The target is a four helix bundle protein from Bacteroidota.

Target sequence: MNFRISKSIRKQKESKQLIHSIKPDKTVKDQLSRASFSIALNIAEGSGRFSKPDRRNFFIVSRGSVFECVAILDILHDSGNIDKHIFDSFLKRADELSRILFVMIKNLS

Starting binder: MDVEELREIGERLAESGLSAEEMVERIEELRDGDPDDEARGLLAAAARAVALFAREPDPERRARRIRRFFDNAARLLG

Modelled complex:
């Protein structure tokens, strides 16, 4: 369980570093920053909860933020602000993180 | 919520002719009617994504982004 939480945080940190290098318009950049930060924040908050329903809920919110990040990255790719290689790299990391969060959520069911 | 349900929602919204505001309302209705907290969490994220797509003035591009969101969500789910 702690191993999966640590792996989730590491994957989010790697994605956060790539997002920081992007130079889109300010509104889209701010939304991406908010959504990506929400991933890490909810993992950390969930990790500190005793209650299984509380932990589960934080991880569900975190996973939703992963999906939101993908939507924002799709906008950036479609508008030419990031190329296909960068977008595919983000998608791969999002897929990995989503699967880790899914297992964590299922273990708290 | 499974992969097929997600793709069906995406297709219906993309073909609906609804405004972005109406699509958000539709997604929120589906969220509020679903007893499963995983589904509710995903639909909450979908509502936020669709709200972002409202910034796109071209209806065909908006529809394409809606389809891609739900396709990507289905891939990440399965």
């Amino acid at each position: 369980m702690n191993f999966r939480i640590s792996k989730s945080i590491r994957k989010q940190k790697e994605s956060k570093q790539l997002i920081h290098s992007i130079k889109p318009d300010k509104t889209v950049k701010d939304q991406l920053s908010r959504a990506s930060f929400s991933i890490a924040l909810n993992i950390a908050e969930g990790s500190g909860r005793f209650s299984k329903p509380d932990r589960r809920n934080f991880f569900i919110v975190s996973r939703g933020s992963v999906f939101e990040c993908v939507a924002i990255l799709d906008i950036l790719h479609d508008s030419g602000n990031i190329d296909k290689h960068i977008f595919d790299s983000f998608l791969k990391r999002a897929d990995e993180l989503s699967r880790i969060l899914f297992v964590m959520i299922k273990n708290l069911s | 919520m499974d992969v097929e349900e997600l793709r069906e929602i995406g297709e219906r919204l993309a073909e609906s002719g609804l405004s972005a505001e109406e699509m958000v309302e539709r997604i929120e209705e589906l969220r509020d009617g679903d007893p499963d907290d995983e589904a509710r969490g995903l639909l909450a994220a979908a509502a936020r994504a669709v709200a972002l797509f409202a910034r796109e003035p071209d209806p065909e591009r908006r529809a394409r982004r809606i389809r891609r969101f739900f396709d990507n969500a289905a891939r990440l789910l399965g």

All structures and binding effects described here were computed, not measured.

## Mutant 1: N72R, A73V

Binder N72 lay against target V70, and A73 had no steady partner. The calculation favored this mutant, which became the working design. R72 formed a salt bridge with target D74 and reached F87 and L91, while V73 met target F67. Added charge pairing and nonpolar burial could both have helped.

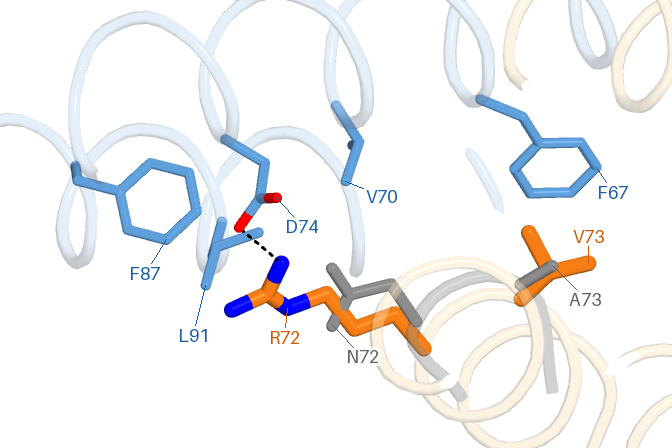
N72R and A73V near target F67, D74, F87 and L91, with old side chains gray, new ones orange and target residues blue. Dashes in these pictures mark polar contacts in a single prediction; the text goes by what most predictions agree on, which may be fewer bonds.

## Mutant 2: R61N, R65L

R61 only grazed target D78, whereas R65 formed a salt bridge with it and leaned on I75. Predicted affinity decreased, so the working design stood. N61 had no steady contact, and L65 sat against target D74. Replacing a charge pair with a nonpolar group beside an acid probably contributed.

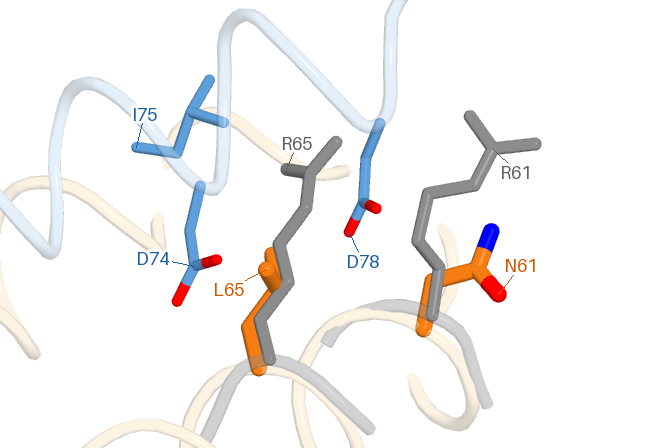
R65L and R61N with target D74, I75 and D78.

## Mutant 3: A45K, L77P

A45 rested on target G64, and L77 brushed target R63. The pair was disfavored by the calculation and dropped. K45 hydrogen-bonded to target S65 and P77 met R99, but binder R72 lost target F87. Lysine may have crowded a close approach, or proline may have distorted the helix end.

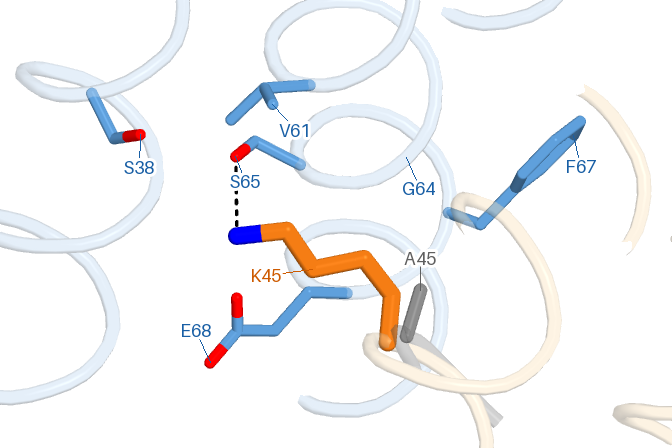
A45K with target G64, S65 and E68.

## Mutant 4: R65K, R72H

R65 engaged target I75 and D78; R72 engaged D74, F87 and L91. These swaps lowered predicted affinity and were not kept. K65 preserved the salt bridge but lost I75, and H72 touched only target V70 and L91. The shorter side chains seemingly covered less of this surface.

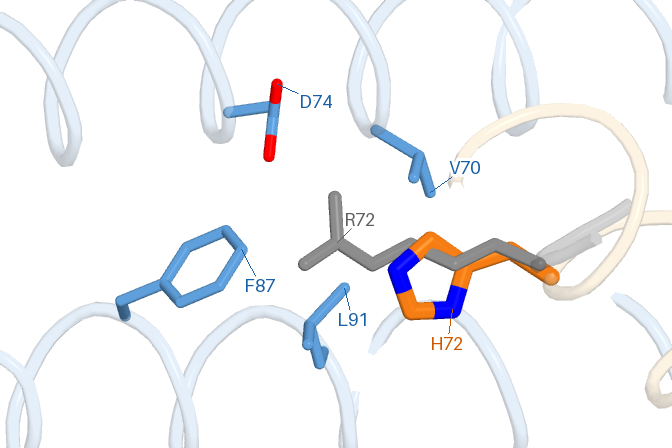
R72H with target V70, D74, F87 and L91.

## Mutant 5: E38Q, R72L

E38 paired with target R56 and K106 and lay along I60 and I105, while R72 paired with target D74. Predicted affinity was essentially unchanged, as was the working design. Q38 retained the nonpolar contacts, and L72 touched target V70, D74 and L91. The lost salt bridges appeared dispensable when packing remained.

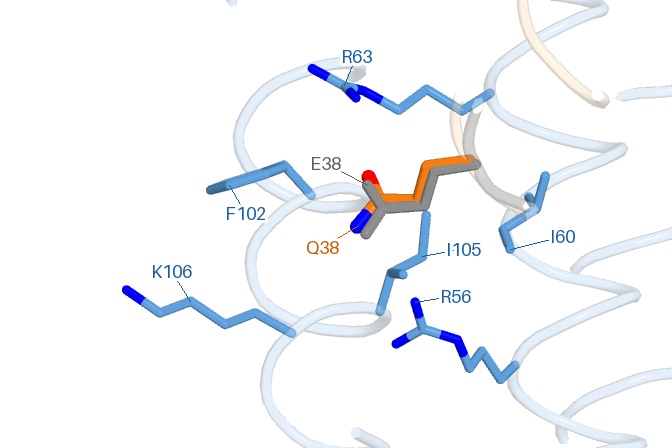
E38Q with target R56, I60, I105 and K106.

## Mutant 6: D37G, R48V

D37 formed a salt bridge with target R56 and touched I60; R48 paired with target E68. The calculation strongly disfavored this mutant, and it was discarded. V48 still touched E68, but both charge pairs vanished, and binder E38 lost target I60 and I105. Glycine's flexibility may also have loosened helix 3.

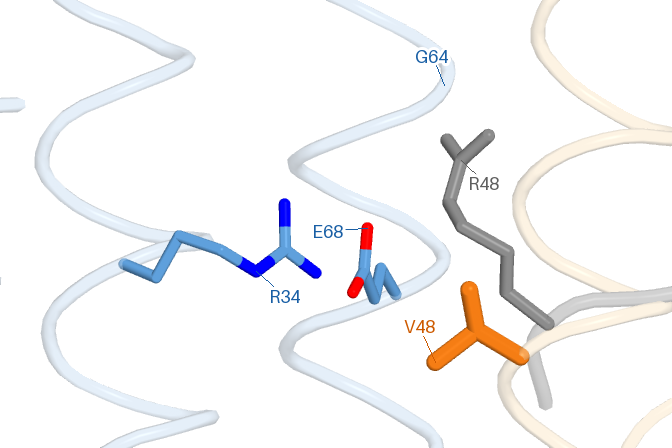
R48V with target R34, G64 and E68.

## Mutant 7: E38I, A45D

E38 contacted target R56, K106, I60 and I105, and A45 faced target G64. Predicted affinity fell sharply, and neither swap was retained. The mutant could not be placed reliably on the target. Burying an aspartate against G64, near the target's acidic E68, is one plausible cause.

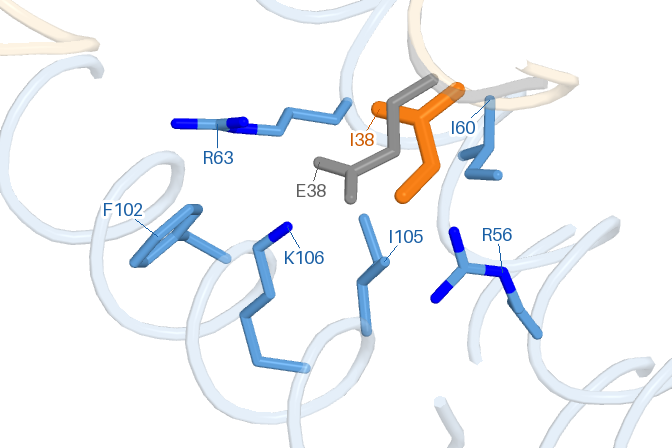
E38I, overlaid on the working design's pose, with target R56, I60, I105 and K106.

## Mutant 8: D71R, L76F

D71 had no steady partner, and L76 lay against target F67, D95 and S98. Predicted affinity increased, making this the working design. F76 contacted target F67, V70, A94 and D95, and its backbone, like that of binder R75, hydrogen-bonded to target R99. The ring probably filled this patch better. R71 found no steady partner, though an indirect charge effect remained possible.

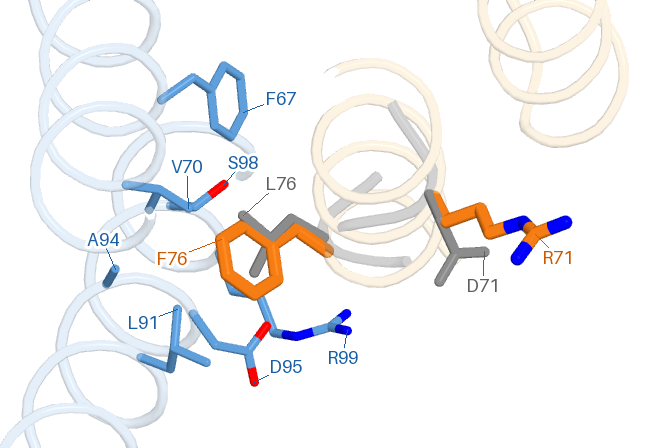
L76F and D71R with target F67, V70, A94, D95 and R99.

## Mutant 9: L42I, F53E

L42 touched target F67, and F53 covered target A71 and I75. The calculation showed no clear preference, so the working design stayed. Both new residues made only glancing contact. Binder L52 gained target I75, perhaps compensating for the missing ring.

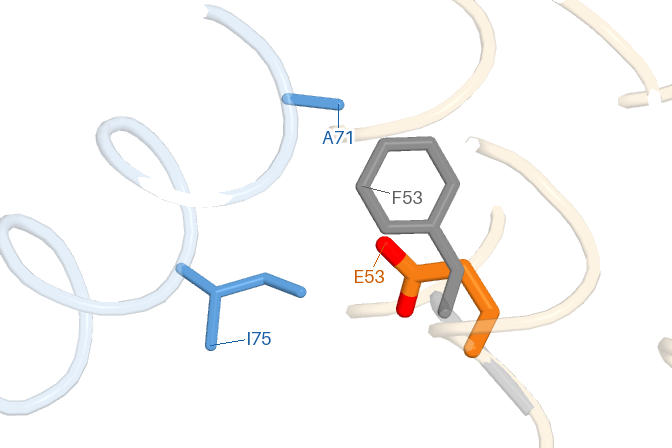
F53E with target A71 and I75.

## Mutant 10: F76D, G78W

F76 occupied the patch around target F67, V70 and A94, while the terminal G78 skimmed target R99. Predicted affinity held about level, and the swaps were not adopted. D76 made little contact, but binder W78 and L77 both reached target F67 and formed backbone hydrogen bonds with R63. Tryptophan may have made up for the lost phenylalanine.

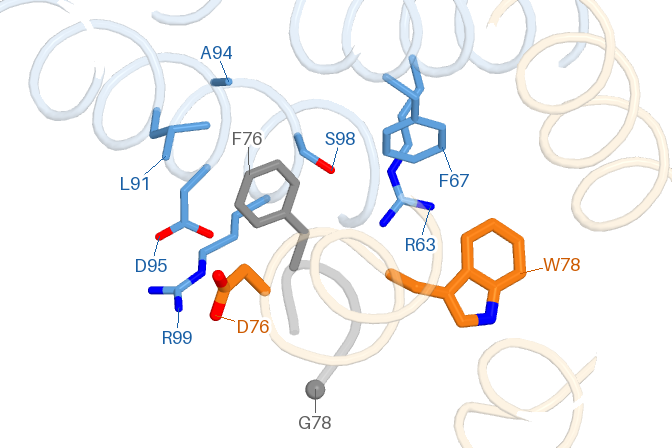
F76D and G78W with target R63, F67, D95 and R99.

## Mutant 11: D37L, L52S

D37 paired with target R56, and L52 nestled against target Q31 and I72. A large drop in predicted affinity ruled this mutant out. Both replacements only brushed the target. Losing a salt bridge at one end of helix 3 and nonpolar bulk at the other likely weakened its seating.

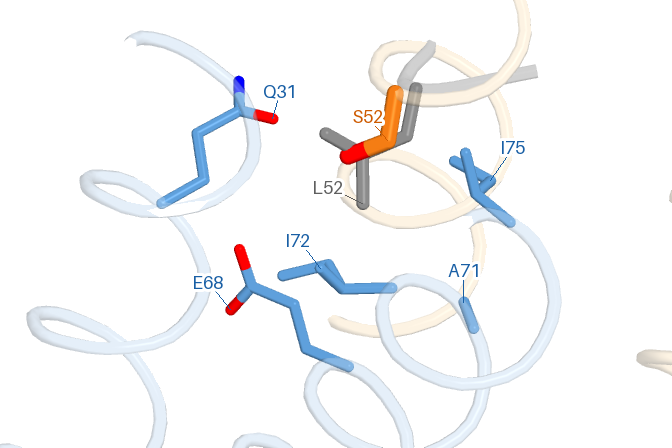
L52S with target Q31, I72 and I75.

## Mutant 12: L42V, F53Y

L42 met target F67, while F53 lay over target A71 and I75. This combination was disfavored and set aside. Y53 kept the ring's contacts and V42 scarcely reached F67. Elsewhere, binder D37 lost target I60 and binder E38 lost target R56. Since mutant 9 tolerated weaker contacts at both swapped positions, local packing did not readily explain the result.

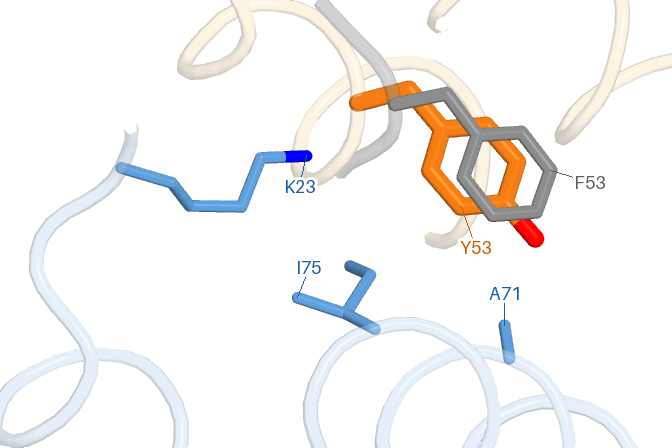
F53Y with target K23, A71 and I75.

## Mutant 13: R72A, F76L

R72 spanned target D74, F87 and L91, and F76 contacted target F67, V70, A94 and D95. Predicted affinity declined, and the working design was retained. A72 just grazed V70, while L76 kept only F67 and D95. The smaller side chains probably left this surface underfilled.

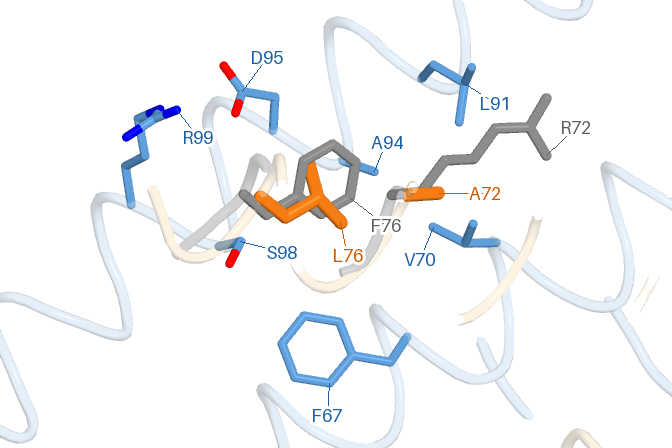
F76L and R72A with target F67, V70, L91 and A94.

## Mutant 14: F69R, R72W

F69 sat against target F67 and A71, and R72 paired with target D74. The mutant was heavily disfavored and went no further. R69 took over the salt bridge, and W72 touched target F67, V70 and L91. Contacts persisted, but a charge on F69's nonpolar site was probably costly, and tryptophan may have added crowding.

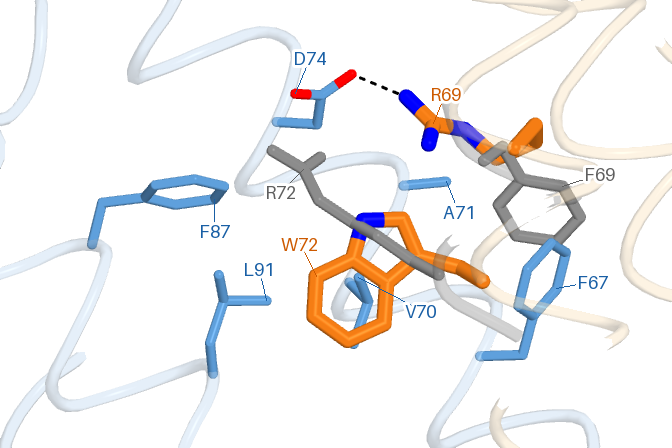
R72W and F69R with target F67, A71, D74 and L91.

## Mutant 15: R61Y, F69K

R61 lightly touched target D78, and F69 contacted target F67 and A71. Predicted affinity dropped steeply, so both swaps were rejected. No trustworthy complex emerged. As in mutant 14, a positive charge had replaced F69, suggesting that this site needs a nonpolar side chain.

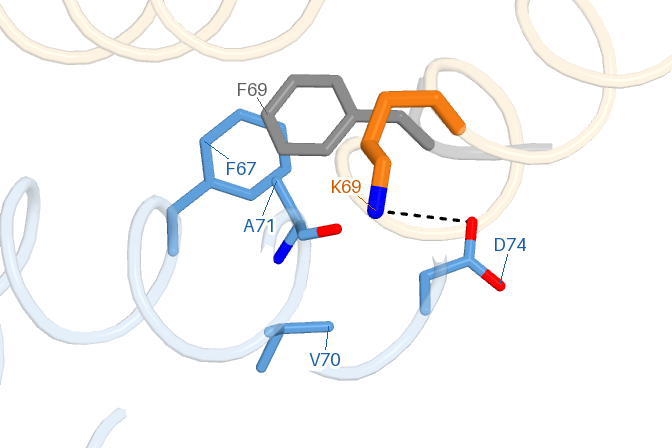
F69K with target F67, V70, A71 and D74.

## Mutant 16: A45F, R72Q

A45 faced target G64, while R72 reached target D74, F87 and L91. The calculation strongly disfavored the pair, which was dropped. F45 touched target V61 and G64, and Q72 kept only L91. Binder D37 and E38 both lost target I60, as though the bulky ring had wedged helix 3 away.

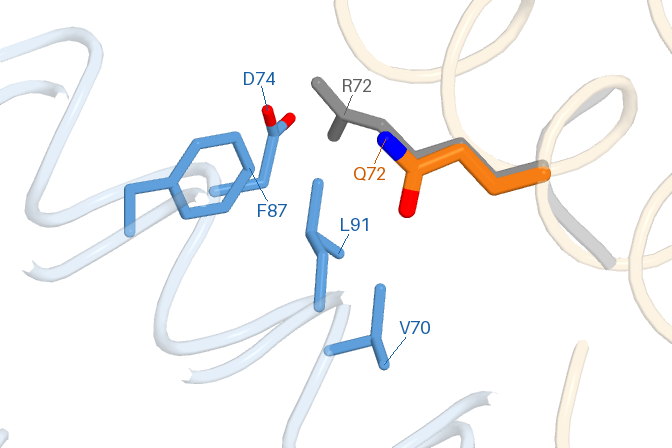
R72Q with target V70, D74, F87 and L91.

## Mutant 17: R61H, F76Y

R61 skimmed target D78, and F76 lay among target F67, V70, A94 and D95. Predicted affinity went down, leaving the working design in place. H61 had no steady partner. Y76 lost V70 and A94, gained target S98, and moved its backbone hydrogen bond from target R99 to R63. The hydroxyl may have displaced the ring.

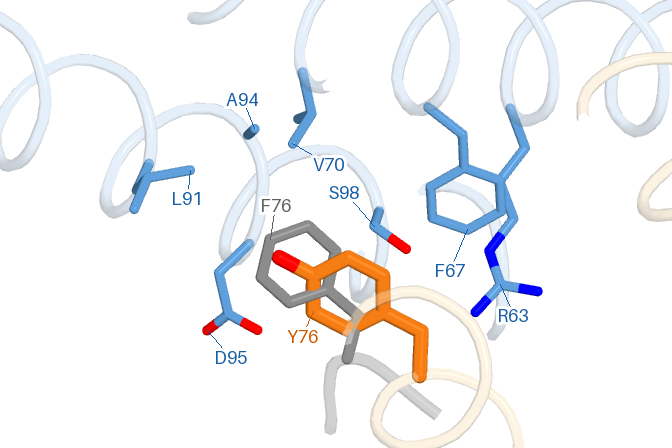
F76Y with target R63, F67, V70, A94 and S98.

## Mutant 18: D37P, G41Q

D37 paired with target R56, and G41 passed close to target I60. These swaps greatly reduced predicted affinity and were discarded. Q41 touched target I60 and V61, but P37 could not form the salt bridge, and binder E38 lost its pairing with target R63. Lost charge pairs and crowding were both plausible causes.

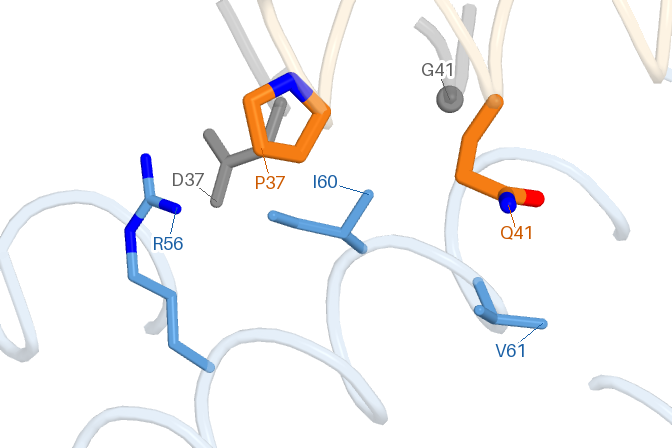
G41Q and D37P with target R56, I60 and V61.

## The resulting design

The best design overall was mutant 8, carrying D71R, N72R, A73V and L76F. The calculation favored it over the start and modelled its interface with confidence.

Final binder: MDVEELREIGERLAESGLSAEEMVERIEELRDGDPDDEARGLLAAAARAVALFAREPDPERRARRIRRFFRRVARFLG

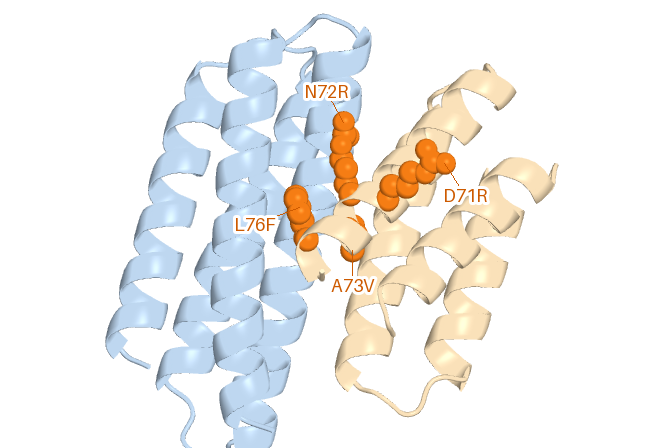
The final complex, with the target pale blue, the binder pale orange and side chains that differ from the start as orange spheres.

## What the target wants

The predictions favored nonpolar coverage around target F67, flanked by complementary charges. Because swaps always came in pairs, each positional preference is an inference.

On binder helix 4, that meant F69, V73 and F76 around target F67, although a tryptophan at 78 appeared able to substitute for F76. Arginines at 65, 68 and 72 matched target D74 and D78, with leucine also tolerated at 72. On helix 3, the favored pattern was an acidic D37 facing target R56, a small A45 against target G64, and a nonpolar L52 against target I72. Position 38 accepted glutamine, and position 53 accepted glutamate.

The predictions argued against bulk or charge at 45, a positive charge at 69, removing the acid at 37, and trimming the side chains at 48, 52 or 65.